User: How does this antibody Fv sit on its target, the head-tail joining protein from Xanthobacter?

Target: MDAYSAGVDLYFEDPHLGRSALYRAGGVGSGLTVTVVETRSDAEASYGQARVVAETGVFDLRVSEVSAPAEGDTLTFKGRTYVVTGAPVMNAARDVWTLTTRPS

Starting design: VH: QVQLVQSGAEVKKPGSSVKVSCKASGGSINNLMLGWVRQAPGQGLEWVGSVFPEAEDRNYARKFQGRVTITADKSSNIAYMELTSLRFEDTAVYYCARLLETPVNAGTLEFYDAFDVWGQGTTVTVSS VL: QSALTQPPSASGSPGQSVTISCTGTYNDIGKFNHVSWYQQHAGKVPKLMIFEVSKRPSGVPDRFSGSKSGNTASLTVSGLQAEDEADYYCSSSEGNNTDIVFGGGTKLTVL

Predicted structure:
């Protein structure tokens, strides 16, 4: 593991940031454990004026865990299942995917 | 080497509930994907549902939806399957079983739709 | 009963080969490679013999082999022995969801 991989692993393996989830390509089969970081919570978007229903989730996960995520894949996180709703976005270092999702 | 040991036989009346336990050893239940499979006398195997406790992932077969709850207690290392509103046709041996897993890299497991470790089974008899 | 179809019985003599079929739909068998096979002797718990269509767990003899073609998976038992007499079940993921489904089982008799 090179120095860049060790750096990203420290981020995901921080117990205040990373949390285990279950990833299923196409939402089928028994799946793959991953560590994700939730980067946006719709609860944080709910502020004072109107209640926003949590209809999206944004999750980071490592390319080393899932090499080719796709729309229609699912992720179970904290007891709720989310569906990937668009093209996953890779960071500049090419070691992290960002997934935009909706509850299924 | 994971081993699964189940609770003893149960005799229940129609309309009641049963809760079958499955104690794991040789590994933490939190990191196992556990399924429940039943077999009525003289009949084949039937999947009831599965749980992966770490992600709180639970899946139930459609015919049991609303009547079954599968839980896990990581402190005691015991999983439970509770089936409510029991009927005579729920008479069966109920197995807990682990889905086969392989490590992909540090801390990452891939699960397969294949039960490689089985509990000894728990006979549930529903009779009036 | 709409999941996976197996013949109810199969038979062969010692030393022969027997193939047991497991037919589903495109979404159960054809599209994905999640087929498993279990052996169950009378009064015993099931034993995993094949997973992912054709892979053998450690300790399963290589005379047990699996394959699929289209929507039909097959278990072949070559060099039949008396101990192979048992019930055999296939399983797969049901397409479009996470359900696991079993075939109805095949009783294999060794003549």
């Amino acid at each position: 593991m090179d120095a860049y991989s060790a750096g990203v692993d420290l981020y995901f393996e921080d117990p205040h940031l990373g949390r285990s989830a279950l990833y299923r390509a196409g939402g089928v089969g028994s799946g793959l454990t991953v560590t994700v970081v939730e980067t946006r919570s719709d609860a944080e978007a709910s502020y004072g004026q109107a209640r926003v229903v949590a209809e999206t989730g944004v999750f980071d996960l490592r390319v080393s865990e899932v090499s080719a995520p796709a729309e229609g894949d699912t992720l179970t996180f904290k007891g709720r299942t989310y569906v990937v709703t668009g093209a996953p976005v890779m960071n500049a270092a090419r070691d992290v995917w960002t997934l935009t999702t909706r509850p299924s | 080497q994971v081993q699964l040991v189940q609770s003893g036989a149960e005799v229940k009346k129609p309309g009641s509930s049963v809760k079958v336990s499955c104690k794991a050893s040789g590994g933490s239940i939190n990191n196992l994907m556990l399924g429940w499979v039943r077999q009525a006398p003289g009949q084949g195997l039937e999947w009831v549902g599965s749980v992966f406790p770490e992600a709180e992932d639970r899946n139930y077969a459609r015919k049991f939806q609303g009547r079954v709850t599968i839980t896990a207690d990581k402190s005691s290392n015991i999983a439970y399957m509770e089936l409510t509103s029991l009927r005579f046709e729920d008479t069966a041996v109920y197995y807990c079983a682990r889905l086969l897993e392989t490590p992909v890299n540090a801390g990452t497991l891939e699960f397969y739709d294949a039960f490689d470790v089985w509990g000894q089974g728990t006979t549930v008899t529903v009779s009036s | 009963q709409s999941a996976l179809t197996q013949p109810p019985s199969a038979s062969g003599s010692p030393g022969q080969s027997v193939t047991i079929s497991c037919t589903g739909t495109y979404n159960d068998i054809g599209k994905f490679n999640h087929v498993s096979w279990y052996q169950q002797h009378a009064g015993k718990v099931p034993k995993l013999m094949i997973f992912e269509v054709s892979k053998r767990p450690s300790g399963v003899p290589d005379r047990f082999s699996g394959s699929k073609s289209g929507n039909t998976a097959s278990l072949t038992v070559s060099g039949l022995q008396a101990e192979d007499e048992a019930d055999y079940y296939c399983s797969s993921s049901e397409g479009n969801n996470t359900d696991i489904v079993f075939g109805g089982g095949t009783k294999l008799t060794v003549l």

Reply: CDR-H2 rests against the target's strand residues S20 to R24 and T76, while CDR-H3 follows G29 to T33 from a loop into a strand. VL touches target V28 and R24. Numbering is sequential along each chain; binder residues carry VH or VL, and unprefixed residues are the target's. Every structure and outcome here is computed by a model, with nothing measured in a lab.

User: The first candidate has N to W at position 59 of VH, where the asparagine grazes R24. Judge this variant: does predicted binding drop?

Reply: Yes, it drops sharply. The model cannot place the binder reliably, so the new contacts are unknown. Tryptophan may be too bulky for the space beside R24.

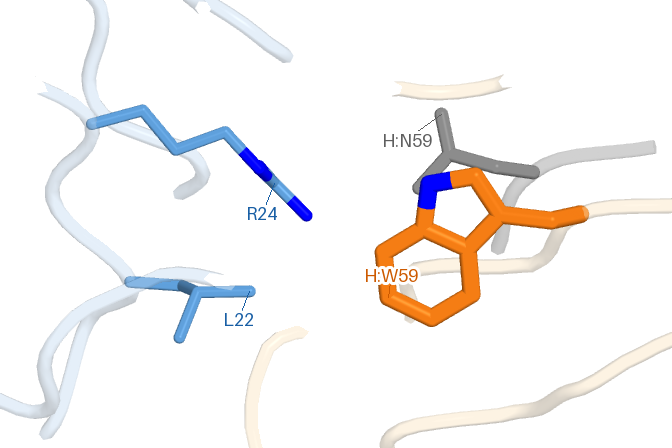
N to W at VH position 59, with the old side chain gray, the new one orange, and target L22 and R24 blue. In every panel, a dashed line is a polar contact in that particular model; only those that persist from model to model count as bonds in the text.

User: Take M to Y at position 33 and L to F at position 109 of VH, with T to N at position 98 of VL. The methionine lies against L22 and S30, the leucine's backbone hydrogen-bonds to T33, and the threonine touches R24. Might this candidate be expected to bind more poorly?

Reply: Yes, much poorer binding is expected. No dependable pose emerges. The added rings could crowd the interface, but no single substitution can be blamed.

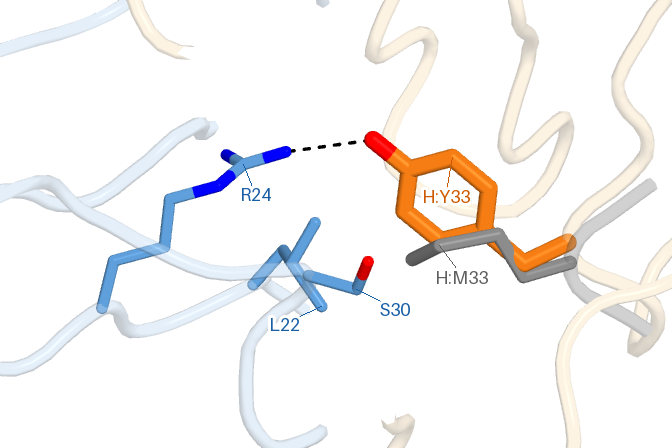
M to Y at VH position 33, with target L22, R24 and S30.

User: VH E54 hydrogen-bonds to S20, VH A55 touches A21 and bonds backbone to backbone with G79, and VL F32 rests on V28. Would E to N at position 54 and A to F at position 55 of VH, plus F to Y at position 32 of VL, help or hurt?

Reply: Hurt, and badly, the prediction says. The binder's placement becomes uncertain. Phenylalanine may overfill the alanine's space, though the other substitutions could also matter.

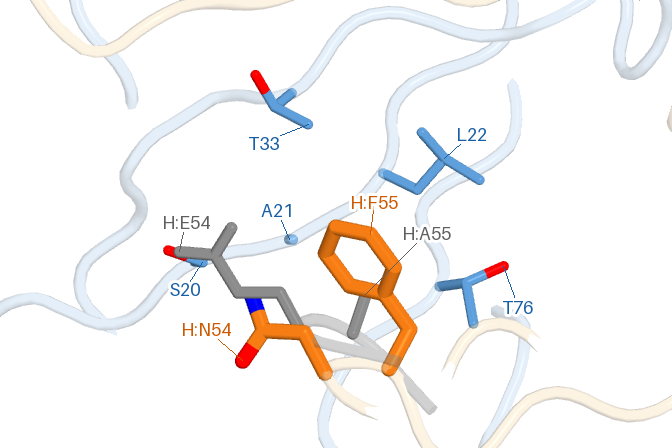
E to N at VH position 54 and A to F at VH position 55, with target S20, A21, L22, T33 and T76.

User: Consider just A to V at position 55 of VH, beside A21 and G79. Is it correct to say this candidate outperforms the starting design?

Reply: Correct; it is predicted to bind better and becomes the incumbent, the design that further candidates build on. Valine keeps the G79 bond and A21 contact while reaching S20 and T76. Its small branched side chain probably fills spare room, outweighing a lost hydrogen bond from VH N105 to the S64 backbone.

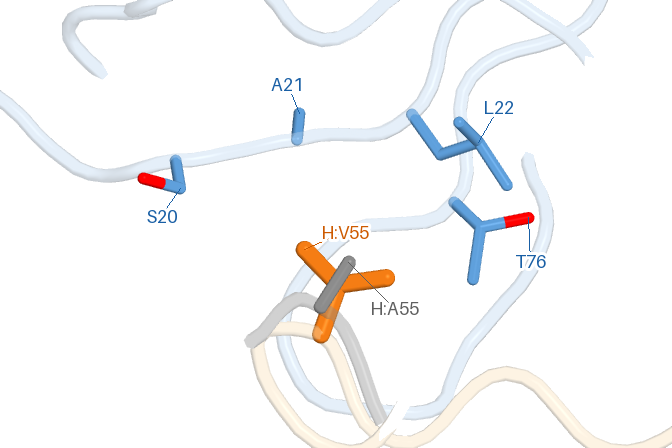
A to V at VH position 55, with target S20, A21, L22 and T76.

User: The backbone of VH L109 hydrogen-bonds to both the backbone and side chain of T33. Which direction does affinity move with L to P at position 109?

Reply: Steeply downward in the prediction, with no trustworthy pose. Proline lacks an amide hydrogen and restricts the backbone, so it probably disrupts pairing with the target strand.

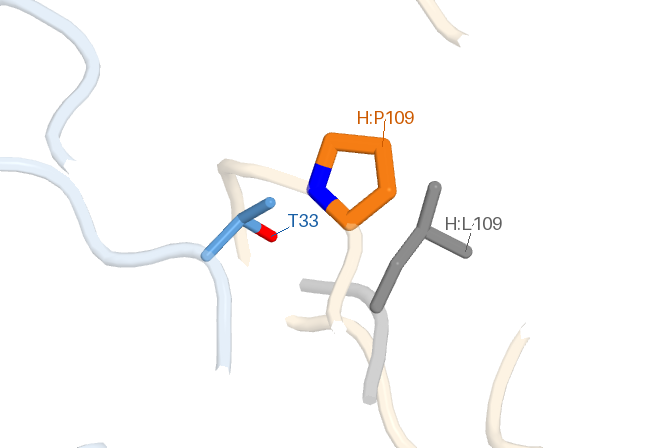
L to P at VH position 109, overlaid on the earlier pose, with target T33.

User: VH E54 bonds to S20, while VH N59 and VL G95 only brush R24 and V28, respectively. How does affinity change with E to D at position 54 and N to D at position 59 of VH, plus G to D at position 95 of VL?

Reply: It probably falls a long way, according to the model, which settles on no clear pose. Shorter reach toward S20, extra negative charge or lost glycine flexibility could each contribute.

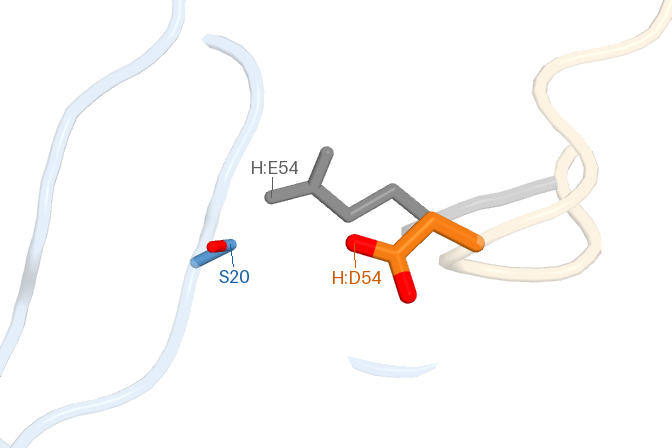
E to D at VH position 54, overlaid on the earlier pose, with target S20.

User: Judge L to I at position 109 of VH, the backbone partner of T33: does predicted binding drop?

Reply: No, it holds about steady, and the incumbent keeps leucine. Isoleucine preserves the bonds to T33, suggesting that either aliphatic side chain supports this backbone arrangement.

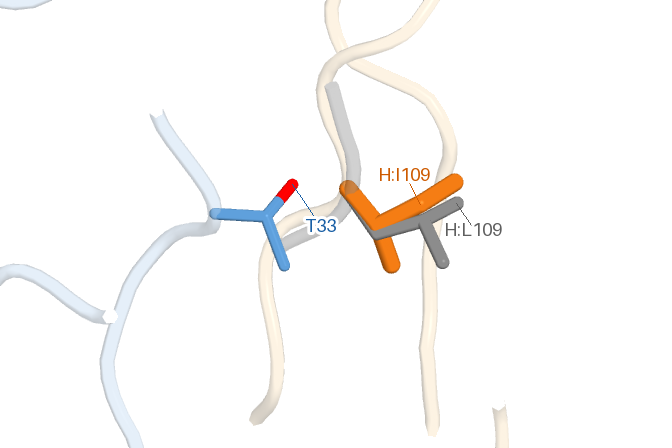
L to I at VH position 109, with target T33.

User: VL K31 makes no consistent contact with the target. Might K to R at position 31 be expected to weaken binding?

Reply: No; better binding is expected, and this candidate becomes the incumbent. Arginine keeps the positive charge and has no steady partner on the target either, so the contacts do not explain the gain.

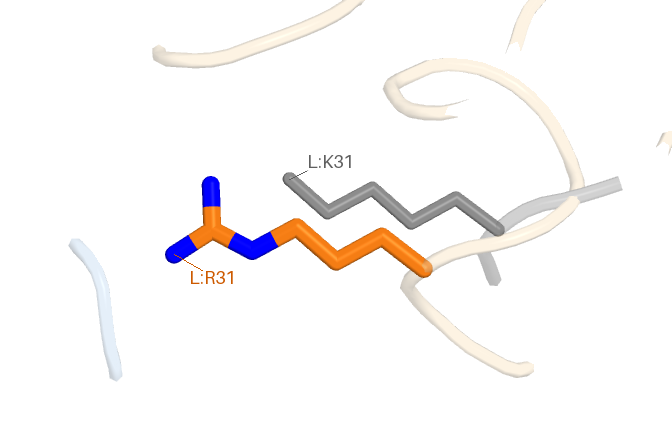
K to R at VL position 31, with no target residue near enough to draw.

User: VH V55 touches S20, A21 and T76 and bonds to G79, VH L109 pairs with T33, and VH Y112 skims S30. Would V to M at position 55, L to F at position 109 and Y to Q at position 112 help or hurt?

Reply: Hurt, by a wide predicted margin. Methionine reaches L22 and T33 but gives up T76 and G79, while the other two positions keep their contacts. VH V104 gains L32, but VH M33 loses L22 and VH E54 loses S20. The longer methionine may displace CDR-H2, although its effect is not isolated.

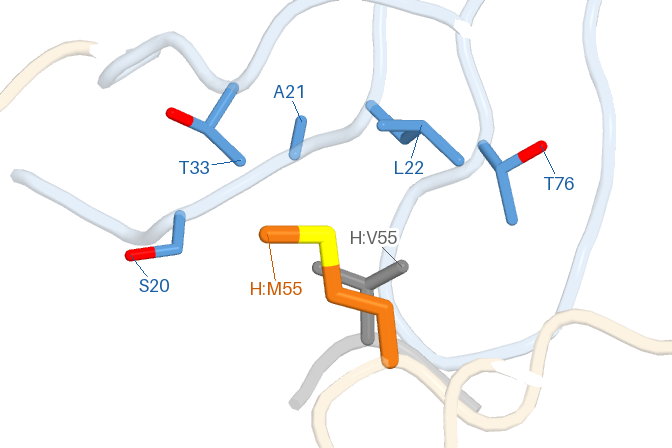
V to M at VH position 55, with target S20, A21, L22, T33 and T76.

User: VH T108 leans on L32 and hydrogen-bonds to E65. Is it correct to say that T to L at position 108 outperforms the incumbent?

Reply: Incorrect; predicted binding is on par, so threonine stays. Leucine has no hydroxyl to offer E65 and instead nestles against V34 and E65. The new packing plausibly offsets what is lost.

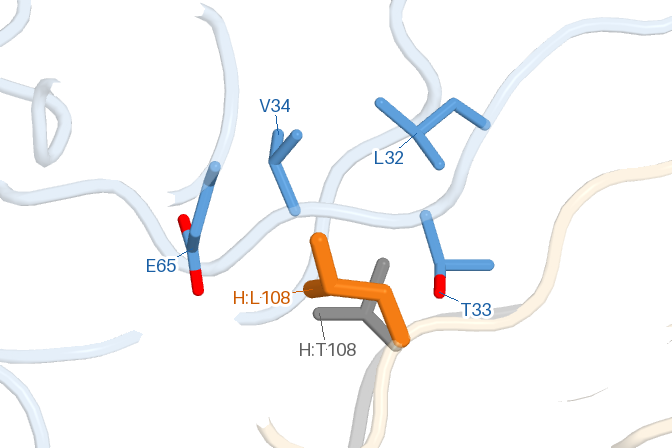
T to L at VH position 108, with target L32, T33, V34 and E65.

User: Which direction does affinity move with L to H at position 109 of VH, where leucine pairs with T33?

Reply: Downward, as modelled. The T33 bonds survive, but contacts change elsewhere: VH D57 and VH F111 lose L22, and VH D57 loses its bond to T76. VH V55 picks up L22, and VH E56 touches K78 and forms a salt bridge with R19. The polar ring may unsettle the wider fit, so backbone pairing alone seems insufficient.

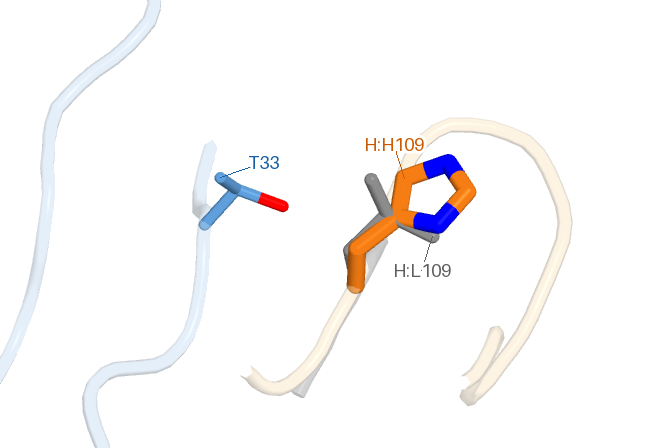
L to H at VH position 109, with target T33.

User: VL N96 and VL N97 lightly touch the loop around G27 and V28, and VL T98 rests on R24. How do N to T at position 96, N to G at position 97 and T to G at position 98 change affinity?

Reply: They probably raise it, the model indicates, and all three enter the incumbent. VL G97 forms backbone hydrogen bonds with the backbones of G27 and G29, and the VH Y112 backbone gains one to S30. VL T96 and VL G98 make only glancing contact. Smaller, more flexible residues may let the loops meet closely, but the credit belongs to the set.

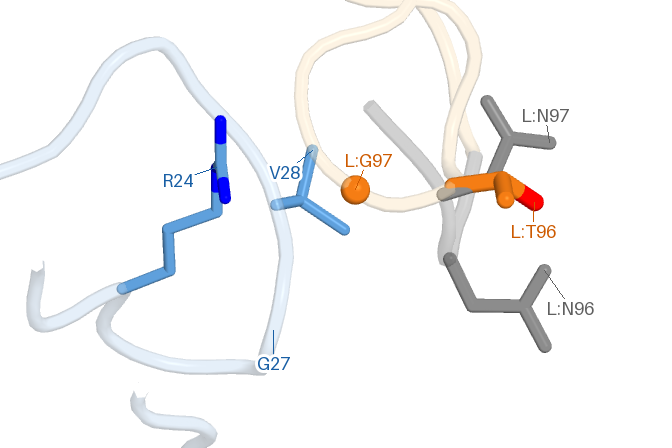
N to T at VL position 96 and N to G at VL position 97, with target R24, G27 and V28.

User: VH D57 sits against L22 and T76, hydrogen-bonds to T76 and forms a salt bridge with R24. Judge D to N at position 57: does predicted binding drop?

Reply: Yes, it drops. Asparagine keeps the packing but loses the salt bridge and hydrogen bond. VL T96 settles against G27, while the bonds from VH Y112 to S30 and VL G97 to G29 disappear. Since size hardly changes, the negative charge is probably what matters.

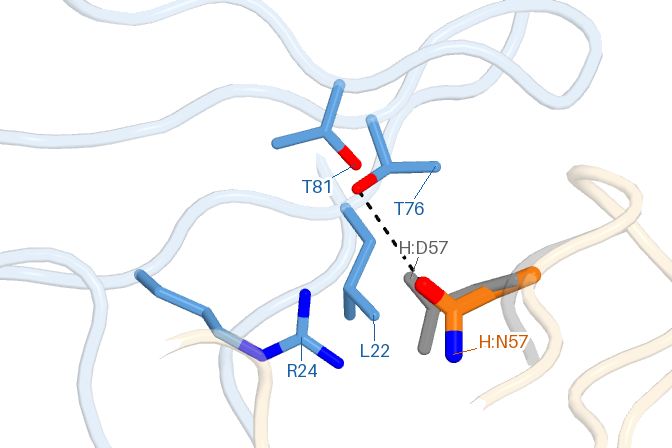
D to N at VH position 57, with target L22, R24, T76 and T81.

User: Might V to I at position 55 of VH, where valine meets S20, A21, T76 and G79, be expected to give poorer binding?

Reply: Yes, poorer binding is expected. Isoleucine retains those contacts and adds L22, but VH Y112 loses its bond to S30. Valine may already fill the space, so that extra bulk nudges the rest of the interface.

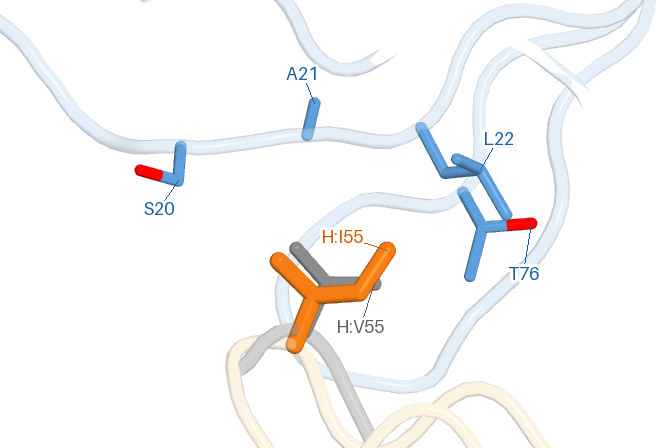
V to I at VH position 55, with target S20, A21, L22 and T76.

User: VH F111 lies against L22, S30 and T33 and pairs with the G31 backbone. VH D113 touches G29 and hydrogen-bonds to S30, and VL G97 bonds to G27 and G29. Would F to N at position 111 and D to K at position 113 of VH, with G to S at position 97 of VL, help or hurt?

Reply: Hurt severely, in the prediction. The binder shifts: the asparagine bonds to the V28 backbone, the lysine only grazes S30, and the serine finds no stable partner. VH V55 loses T76, and VH T108 loses L32 and E65. Removing aromatic packing and hydrogen bonds together probably loosens the hold on the target loop, though each substitution's share is unknown.

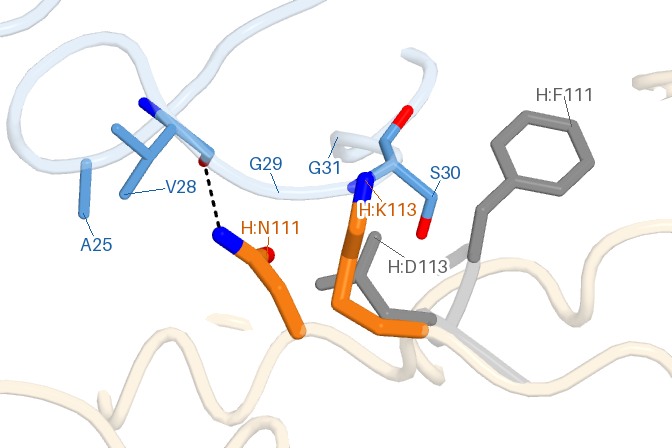
F to N at VH position 111 and D to K at VH position 113, the old binder overlaid on the new pose, with target A25, V28, G29, S30 and G31.

User: VH F52 presses against L22 and T33. Is it correct to say that F to V at position 52 outperforms the incumbent?

Reply: Incorrect; it is predicted to underperform. Valine scarcely reaches L22 and misses T33, and VH V55 loses T76. The ring's reach is probably needed to cover this patch.

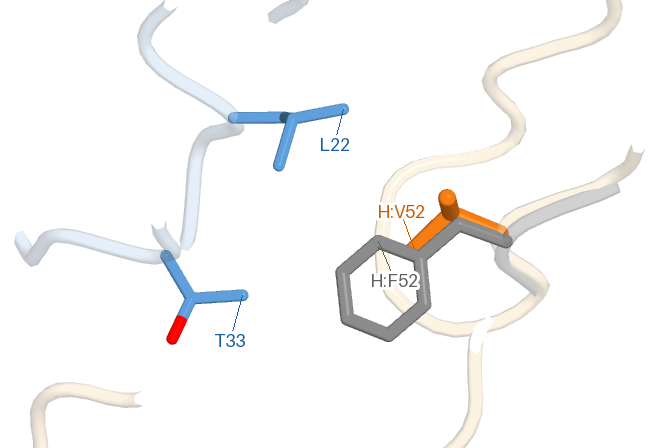
F to V at VH position 52, with target L22 and T33.

User: Which design comes out best overall?

Reply: The incumbent, with A to V at position 55 of VH and, in VL, K to R at position 31, N to T at position 96, N to G at position 97 and T to G at position 98. It is predicted to bind far better than the start, with a confidently modelled interface.

Final design: VH: QVQLVQSGAEVKKPGSSVKVSCKASGGSINNLMLGWVRQAPGQGLEWVGSVFPEVEDRNYARKFQGRVTITADKSSNIAYMELTSLRFEDTAVYYCARLLETPVNAGTLEFYDAFDVWGQGTTVTVSS VL: QSALTQPPSASGSPGQSVTISCTGTYNDIGRFNHVSWYQQHAGKVPKLMIFEVSKRPSGVPDRFSGSKSGNTASLTVSGLQAEDEADYYCSSSEGTGGDIVFGGGTKLTVL

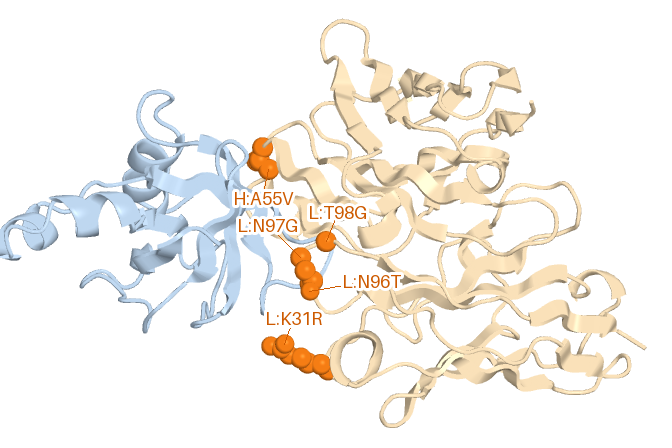
The final complex, with the target pale blue, the binder pale orange and side chains that differ from the start as orange spheres.

User: What does this target want from a binder?

Reply: The predictions favor hydrophobic cover over L22 and T33, supplied by the rings of VH F52 and VH F111, with VH M33 alongside, although only VH F52 is tested alone. Nearby, they prefer valine to alanine or isoleucine at VH position 55, and a negative charge at VH position 57 facing R24.

Along G27 to T33, they favor backbone hydrogen bonding, with leucine or isoleucine at VH position 109 and threonine, glycine and glycine at VL positions 96 to 98. VH E54 and VH D113 add hydrogen bonds to S20 and S30, respectively. VH position 108 accepts threonine or leucine, and arginine is preferred at VL position 31 for no evident reason.

They argue against proline or histidine at VH position 109, tryptophan at VH position 59, shrinking VH F52, neutralizing VH D57 and going larger than valine at VH position 55.